The target is the Ypjf toxin protein from Enterobacterales.

Target sequence: MDTTAIREYQKIAAFLLEKHFGLTLNDTNLHDDAVVQALVELNVPVFEAINQLVEKYHLDRIDQNAWSPRSPLLTASHFMVAVLETVPENVQLVRSDETGDRPNQH

Starting binder sequence: SEEPLDEAELREGLEAFADEVLRGEIREKGNEAMRLLVRRYSTAALREVMAEIIRIREEARREGSRSAKRRIVRALKRLLQ

Folding the sequences together gives this model.
């Protein structure tokens, strides 16, 4: 079991779940290291694993308005942005605005 | 199993992502080239390329470079060979 790969997978998944669906990792089976290990071994990208949950549970995005396309599914581009916005496993930085870019209220 | 991706589809997807990066917004449209990269490469490898892409974007924002899109596409192509 590769704990570094699992933790990176879970960090990116947690970011995407919270940002786009308002869920925590623990609200899904992606909190389970064995589940994530299997996904990593099968080369299932994080955004595709989340999209399976979206389809299974009919999840709605929380970060779109009526003017945007109404697809609830994430794309590889969302994943790539999540890679930018999350801290690598071996570097620990704490930011109060991690849930939103340039926040000015609390 | 492998999915063949013709050269035109690959180029279109790489250019679309470069546009999204430079505009700072995702078009909410599927991108098969990005899907292939994300499936084929580790998060660490993608992070290295993304770090380079972010540097290209930052330089373009400071200097107004017209070559930024091409440079981003080239950085992504290095993962593909």
């Amino acid at each position: 079991m590769d704990t570094t790969a699992i933790r990176e997978y879970q960090k990116i998944a947690a970011f995407l779940l919270e940002k786009h669906f308002g869920l925590t990792l623990n609200d899904t089976n992606l909190h389970d290291d064995a589940v994530v290990q299997a996904l990593v071994e099968l080369n299932v990208p994080v955004f595709e694993a989340i999209n399976q949950l979206v389809e299974k549970y009919h999840l709605d995005r929380i970060d779109q308005n009526a003017w945007s396309p109404r697809s609830p599914l994430l794309t590889a581009s969302h994943f790539m942005v999540a890679v930018l916005e999350t801290v690598p496993e071996n570097v620990q930085l704490v930011r109060s605005d991690e849930t939103g870019d340039r926040p000015n209220q609390h | 199993s492998e999915e063949p991706l013709d050269e035109a589809e690959l180029r279109e997807g790489l250019e679309a992502f470069a546009d999204e990066v430079l505009r700072g917004e995702i078009r909410e449209k599927g991108n098969e080239a990005m899907r292939l990269l994300v499936r084929r490469y580790s998060t660490a490898a993608l992070r290295e390329v993304m770090a380079e892409i972010i540097r290209i974007r930052e330089e373009a924002r400071r200097e107004g470079s017209r070559s930024a899109k091409r440079r981003i596409v080239r950085a992504l192509k290095r993962l593909l060979q």

None of these binders has been made or assayed, so all structures and binding effects are computed predictions.

## Variant 1: Arg35Lys + Leu46Trp

In the starting design, the initial baseline, binder Arg35 touches target Phe47 and forms a salt bridge with Glu48, while binder Leu46 rests on target Phe79 and Met80. The variant is predicted to bind more weakly. Its placement is uncertain, but tryptophan may be too bulky here.

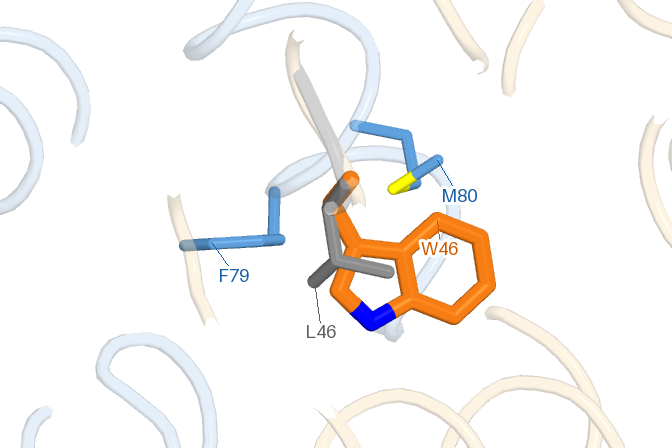
Leu46Trp on the baseline pose, with the old side chain gray, the new one orange, and target Phe79 and Met80 blue. These views use one predicted model apiece and draw its polar contacts as dashes; the discussion ignores those that don't recur across predictions.

## Variant 2: Phe17Leu + Arg47Glu

Binder Phe17 lies against target Ser77 and Met80. Binder Arg47 pairs with target Glu8 and hydrogen-bonds to the backbone of Val83 and Thr86. Predicted binding is much weaker. No reliable pose emerges, though glutamate could repel target Glu8 and leucine may cover less surface than the ring.

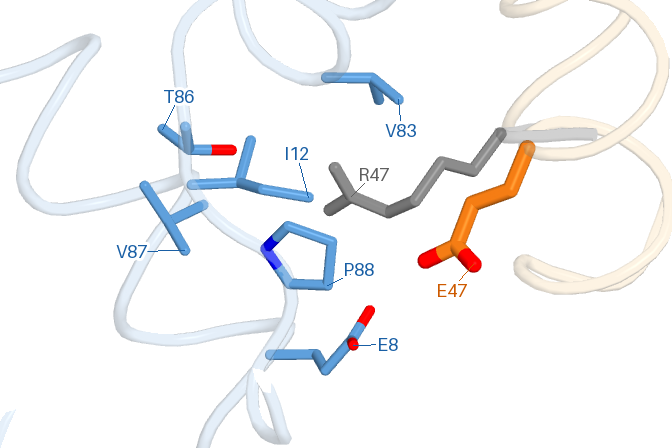
Arg47Glu on the baseline pose, near target Glu8, Val83 and Thr86.

## Variant 3: Met34Phe + Arg35Tyr

Aromatic rings replace binder Met34, which touches target Ala76, and binder Arg35, the partner of target Glu48. The pair is predicted to weaken binding greatly. The new contacts are uncertain, but losing the salt bridge and fitting two rigid rings are plausible costs.

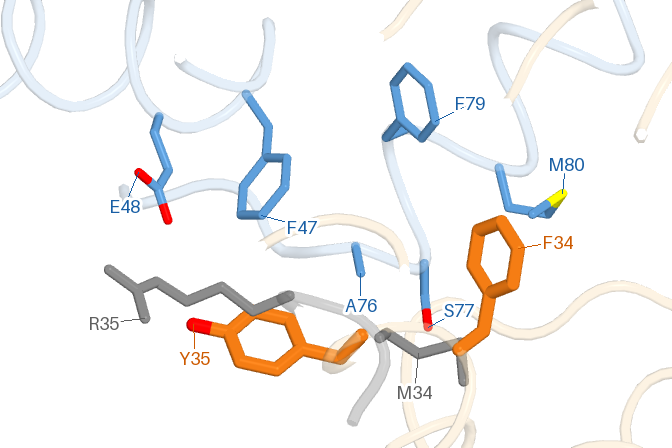
Met34Phe + Arg35Tyr beside target Phe47, Glu48 and Ala76.

## Variant 4: Ile26Tyr + Arg27Lys

In the binder's loop, Ile26 contacts target Ser77, His78 and Val81, while its neighbor Arg27 has no steady partner. Predicted binding is weaker. The tyrosine keeps only Val81, the lysine grazes target Thr75, and binder Glu28 loses its hydrogen bond to target His78. The larger ring may unseat the loop.

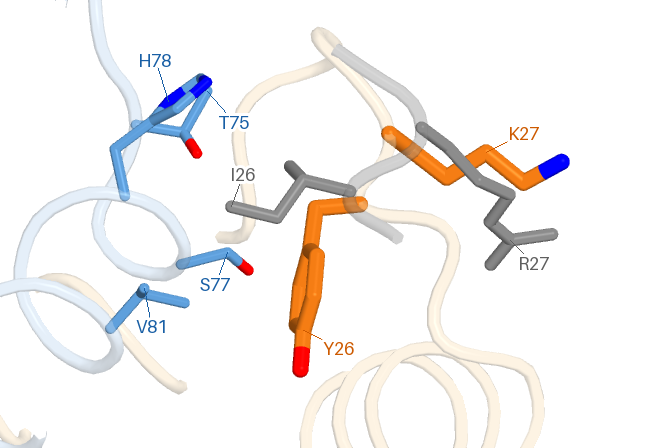
Ile26Tyr + Arg27Lys with target Thr75, Ser77, His78 and Val81.

## Variant 5: Glu20Gln + Arg47His

Binder Glu20 hydrogen-bonds to target Ser77, and binder Arg47 engages target Glu8 and the backbone of Val83 and Thr86. This variant is predicted to bind much more tightly and becomes the baseline.

The histidine sits against target Val87 and Pro88, the glutamine only brushes Ser77, and binder Leu37 gains contact with target Met80. A compact ring may suit this largely nonpolar patch better than a long, charged arginine, despite the lost polar bonds, although neither mutation is tried alone.

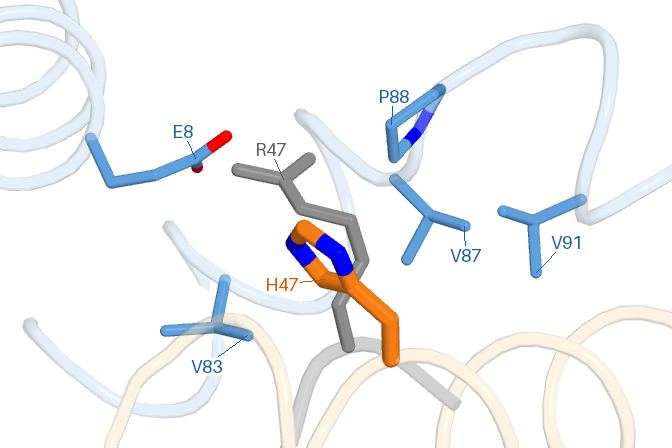
Arg47His near target Val87 and Pro88, with the old binder laid onto the new pose.

## Variant 6: Ile53Lys + Arg55Tyr

On the binder's third helix, Ile53 touches target Leu84, and binder Arg55 lies near the like charge of target Arg95. The mutations are predicted to weaken binding sharply. The pose is unresolved, but putting a charge against Leu84 may outweigh any relief of repulsion.

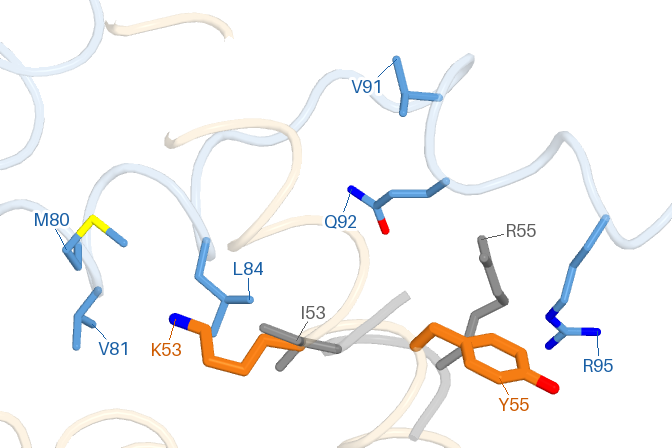
Ile53Lys + Arg55Tyr on the baseline pose, near target Leu84 and Arg95.

## Variant 7: Glu28Lys + Glu48Lys

Binder Glu28 forms a salt bridge with target Arg61, whereas the binder's own Glu48 makes no lasting target contact. Predicted binding is far weaker. No dependable structure results, though lysine at position 28 would plausibly turn attraction to Arg61 into repulsion.

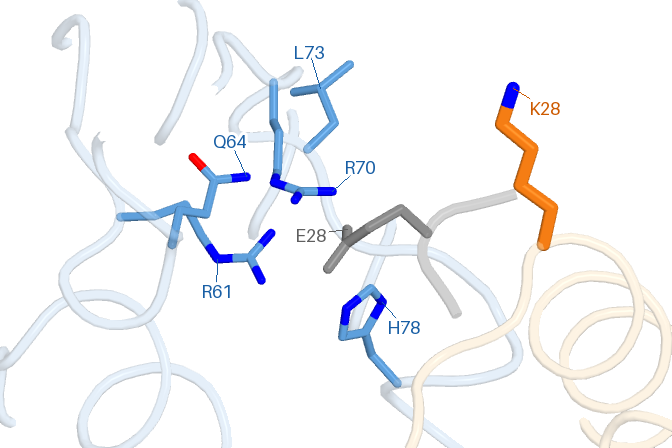
Glu28Lys on the baseline pose, with target Arg61, Arg70 and His78.

## Variant 8: Ile26Thr + Arg55Asp

Binder Ile26 rests on target His78 and Val81, and binder Arg55 on target Arg95. The variant is predicted to bind much more weakly. Threonine holds no steady contact, aspartate hardly reaches Arg95, and the salt bridge to target Arg61 disappears. The charge reversal seems to gain too little to offset a loosened loop.

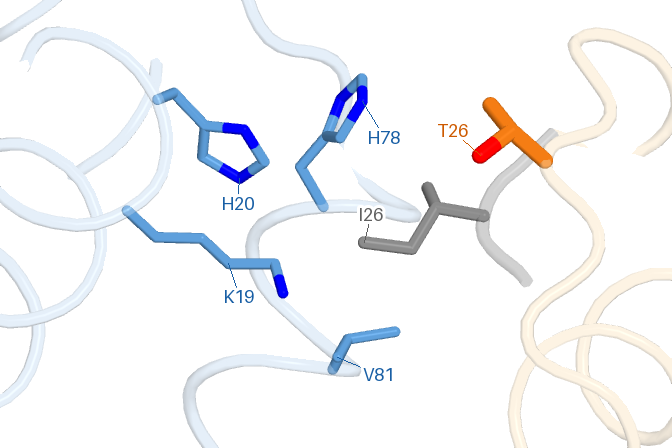
Ile26Thr beside target His78 and Val81.

## Variant 9: Ile26Ala + Ile53Phe

These mutations shrink binder Ile26, next to target His78 and Val81, and enlarge binder Ile53, next to target Leu84. Predicted binding is much weaker. With no trustworthy pose, lost loop packing and crowding near Leu84 are only possible explanations.

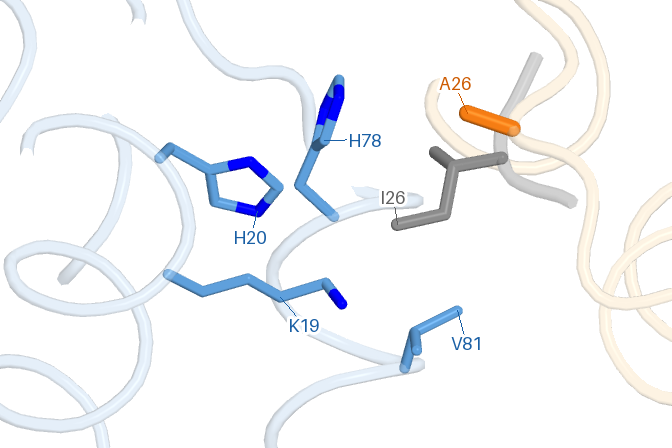
Ile26Ala on the baseline pose, near target His78 and Val81.

## Variant 10: Val21Trp + Ile54Gln

Binder Val21 and Ile54 both touch target Leu84, and the isoleucine also reaches target Val87 and Gln92. Together the mutations are predicted to weaken binding greatly. The binder shifts, with tryptophan on target Val81 and glutamine keeping only Leu84, and the bridge to target Arg61 is lost. The tryptophan's bulk may displace the binder.

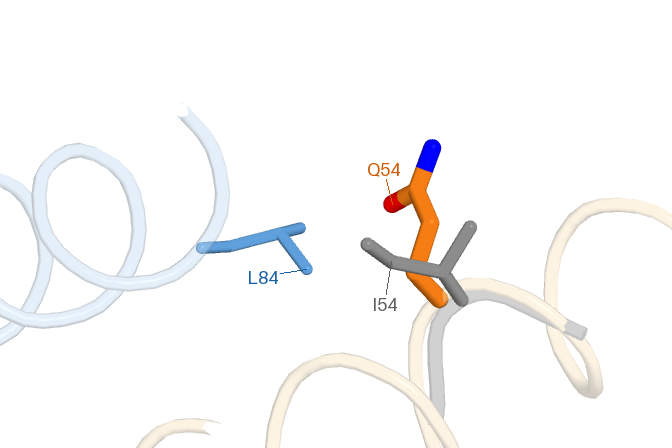
Ile54Gln at target Leu84, with the old binder laid onto the new pose.

## Variant 11: Phe17Pro + Glu28Ile

Binder Phe17 covers target Met80 and Val81, while binder Glu28 pairs with target Arg61. This variant is predicted to bind far more weakly. It cannot be placed reliably, but proline probably disturbs the first helix, and isoleucine cannot form a salt bridge.

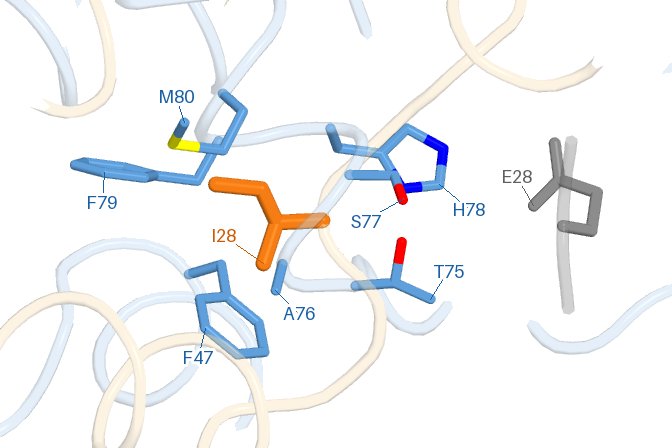
Glu28Ile on the baseline pose, with target Thr75, Ser77 and His78.

## Variant 12: Met34Leu + Leu46Asn

Binder Met34 spans target Ala76, Ser77 and Met80, and binder Leu46 meets target Met80 and Val83. Predicted binding is much weaker. The geometry is uncertain, though a polar asparagine is probably a poor match for this hydrophobic surface.

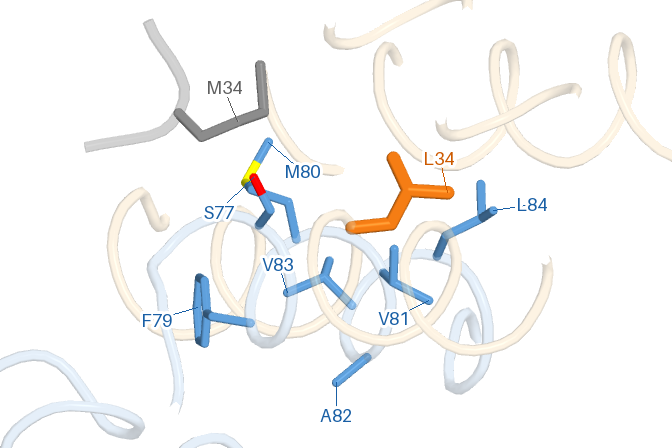
Met34Leu on the baseline pose, near target Ser77 and Met80.

## Variant 13: Thr43Phe + His47Trp

Binder Thr43 touches target Ile12 and Val83, and binder His47 touches target Val87 and Pro88. The larger side chains are predicted to weaken binding substantially. Yet phenylalanine reaches target Glu8, Tyr9 and Ile12, while tryptophan spreads over a broad patch and hydrogen-bonds to Glu8. These contacts do not explain the result.

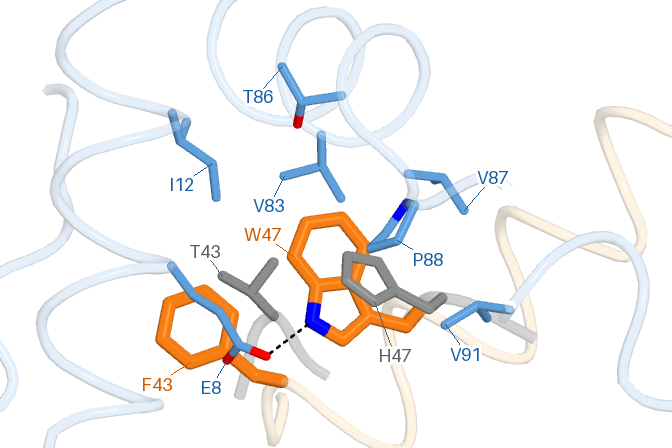
Thr43Phe + His47Trp among target Glu8, Ile12, Val83 and Val87.

## Variant 14: Gln20Glu + Thr43Pro

Binder Gln20, which skims target Ser77, reverts to glutamate, and binder Thr43, against target Ile12 and Val83, becomes proline. Predicted binding is stronger, and this variant becomes the baseline, retaining His47.

In a shifted pose, proline meets target Glu8 and Ile12, and binder Glu20 and Glu28 regain their hydrogen bonds to target Ser77 and His78, respectively. Those bonds may help, and proline may steady the start of the third helix, where it is more easily accommodated than in mid-helix.

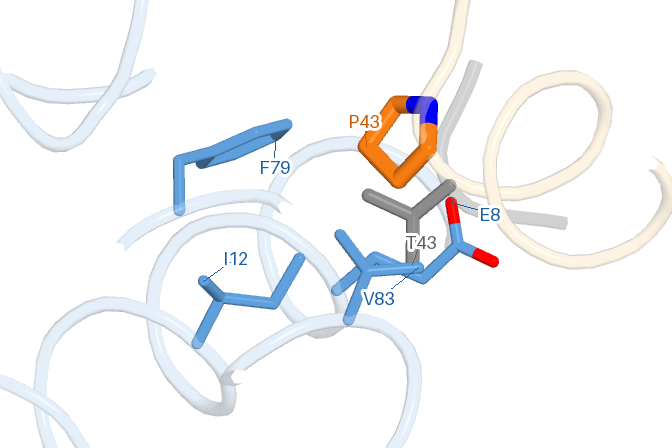
Thr43Pro with target Glu8, Ile12, Phe79 and Val83.

## Variant 15: Leu46Phe + Met50Phe

Binder Leu46 lies on target Phe79 and Met80, and binder Met50 on target Met80 and Leu84. The variant is predicted to bind much more weakly. The ring at position 46 keeps only Phe79, while that at 50 adds target Phe79 and Val83. The pose moves and the hydrogen bond to target Ser77 breaks, suggesting that the rings wedge the binder out of place.

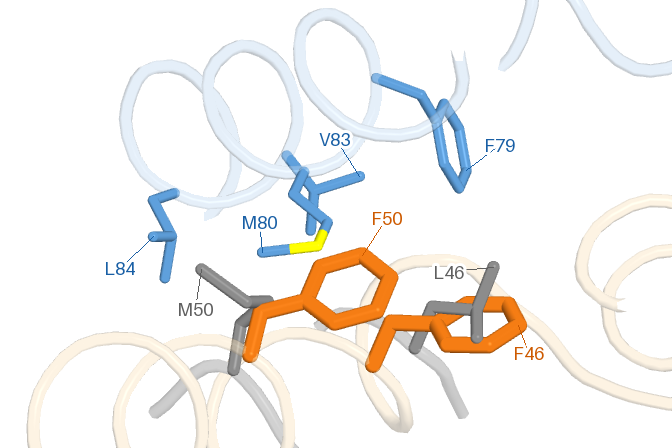
Leu46Phe + Met50Phe against target Phe79, Met80, Val83 and Leu84.

## Variant 16: Val38Ser + Pro43Ala

Binder Val38 nestles among target Pro45, Phe47, Ala76, Phe79 and Met80, while binder Pro43 contacts target Glu8 and Ile12. Predicted binding is far weaker. No clear pose emerges, but a small, polar serine would probably fill the valine's hydrophobic pocket poorly, and losing the proline may also matter.

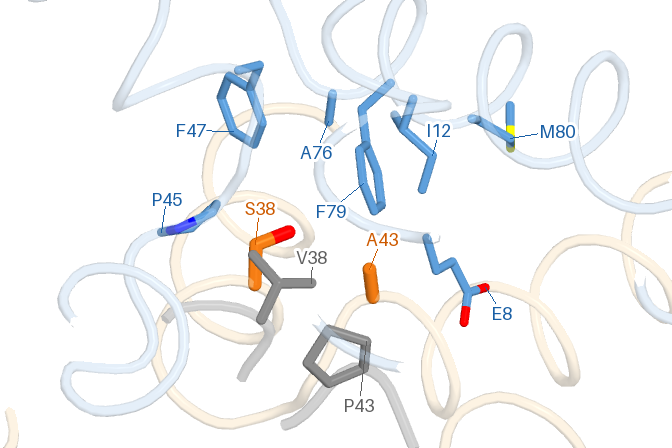
Val38Ser + Pro43Ala with target Ile12, Pro45, Phe47 and Phe79.

## Variant 17: Ile26Val + Leu46Tyr

Binder Ile26 touches target Ser77 and His78, and binder Leu46 touches target Phe79 and Met80. The pair is predicted to weaken binding greatly. As the binder shifts, valine keeps the isoleucine's contacts and adds target Val81, but tyrosine loses Phe79 and binder Pro43 leaves target Ile12. An oversized ring at position 46 seems the likelier cause.

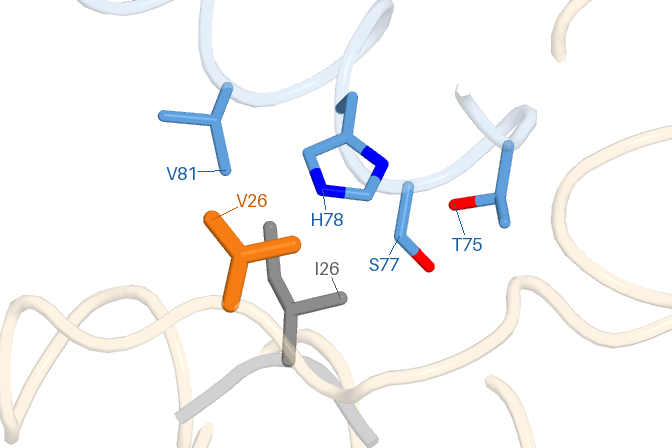
Ile26Val beside target Ser77, His78 and Val81.

## Variant 18: Ile26Pro + Ile54Leu

Binder Ile26 sits against target Ser77 and His78, and binder Ile54 against target Leu84. Predicted binding is essentially unchanged. The pose shifts, proline has no steady contact, and the polar bonds to target Ser77 and Arg61 are lost. Leucine reaches target Leu84, Val87 and Gln92, and the first helix gains contact with target Val81, which may compensate. The baseline stays.

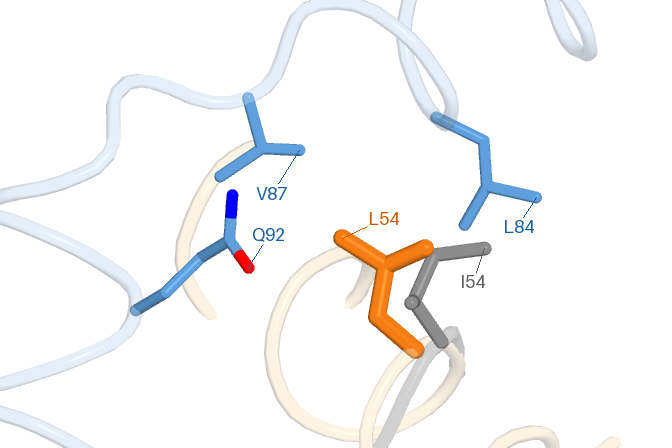
Ile54Leu near target Leu84, Val87 and Gln92, with the old binder laid onto the new pose.

## Variant 19: His47Arg + Ile54Lys

Binder His47 contacts target Val83 and Val87, and binder Ile54 contacts target Leu84. The variant is predicted to bind more weakly. Arginine touches target Glu8 and Val87 without a salt bridge, and lysine hydrogen-bonds to the target backbone at Glu85 and Val87. The shifted binder loses its polar bonds to target Ser77 and Arg61, and the new bonds may not repay the cost of placing charges on nonpolar surface.

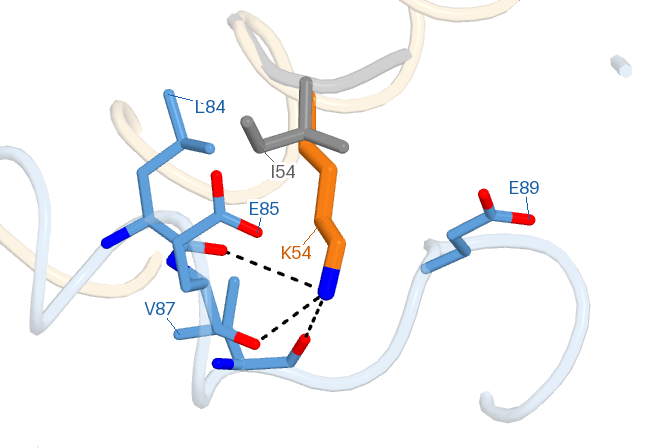
Ile54Lys near target Leu84, Glu85, Val87 and Glu89, with the old binder laid onto the new pose.

## The best design and what the target favors

Variant 14 is the best overall. It differs from the start by Thr43Pro + Arg47His and is predicted to bind much more tightly, with a confidently modelled interface.

Final sequence: SEEPLDEAELREGLEAFADEVLRGEIREKGNEAMRLLVRRYSPAALHEVMAEIIRIREEARREGSRSAKRRIVRALKRLLQ

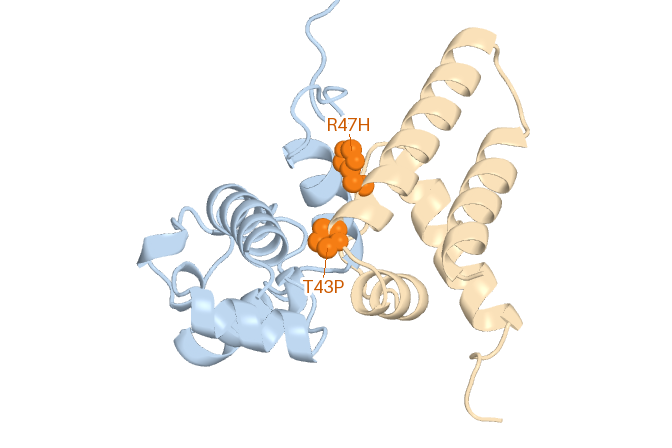
The final complex, with the target pale blue, the binder pale orange and side chains that differ from the start as orange spheres.

Because the mutations come in pairs, preferences at single positions are inferences. The predictions favor moderately sized hydrophobic side chains around target Phe79, Met80 and Leu84, supplied by binder Met34, Val38, Leu46, Met50 and Ile54, alongside Phe17. They also favor compact residues early in the third helix, with binder Pro43 facing target Glu8 and Ile12, and binder His47 facing target Val83 and Val87.

Around this core, the favored design pairs binder Glu20 with target Ser77, binder Glu28 with target Arg61 and His78, and binder Arg35 with target Glu48. Binder Ile26 adds loop packing, though some of these outer contacts appear exchangeable for packing elsewhere.

The predictions argue against aromatic or polar residues at binder position 46, polar or charged ones at 38, 53 and 54, large rings at 43 and 47, and loss of the acid at 28. They favor a close fit to the hydrophobic surface over bulk that merely touches more of it.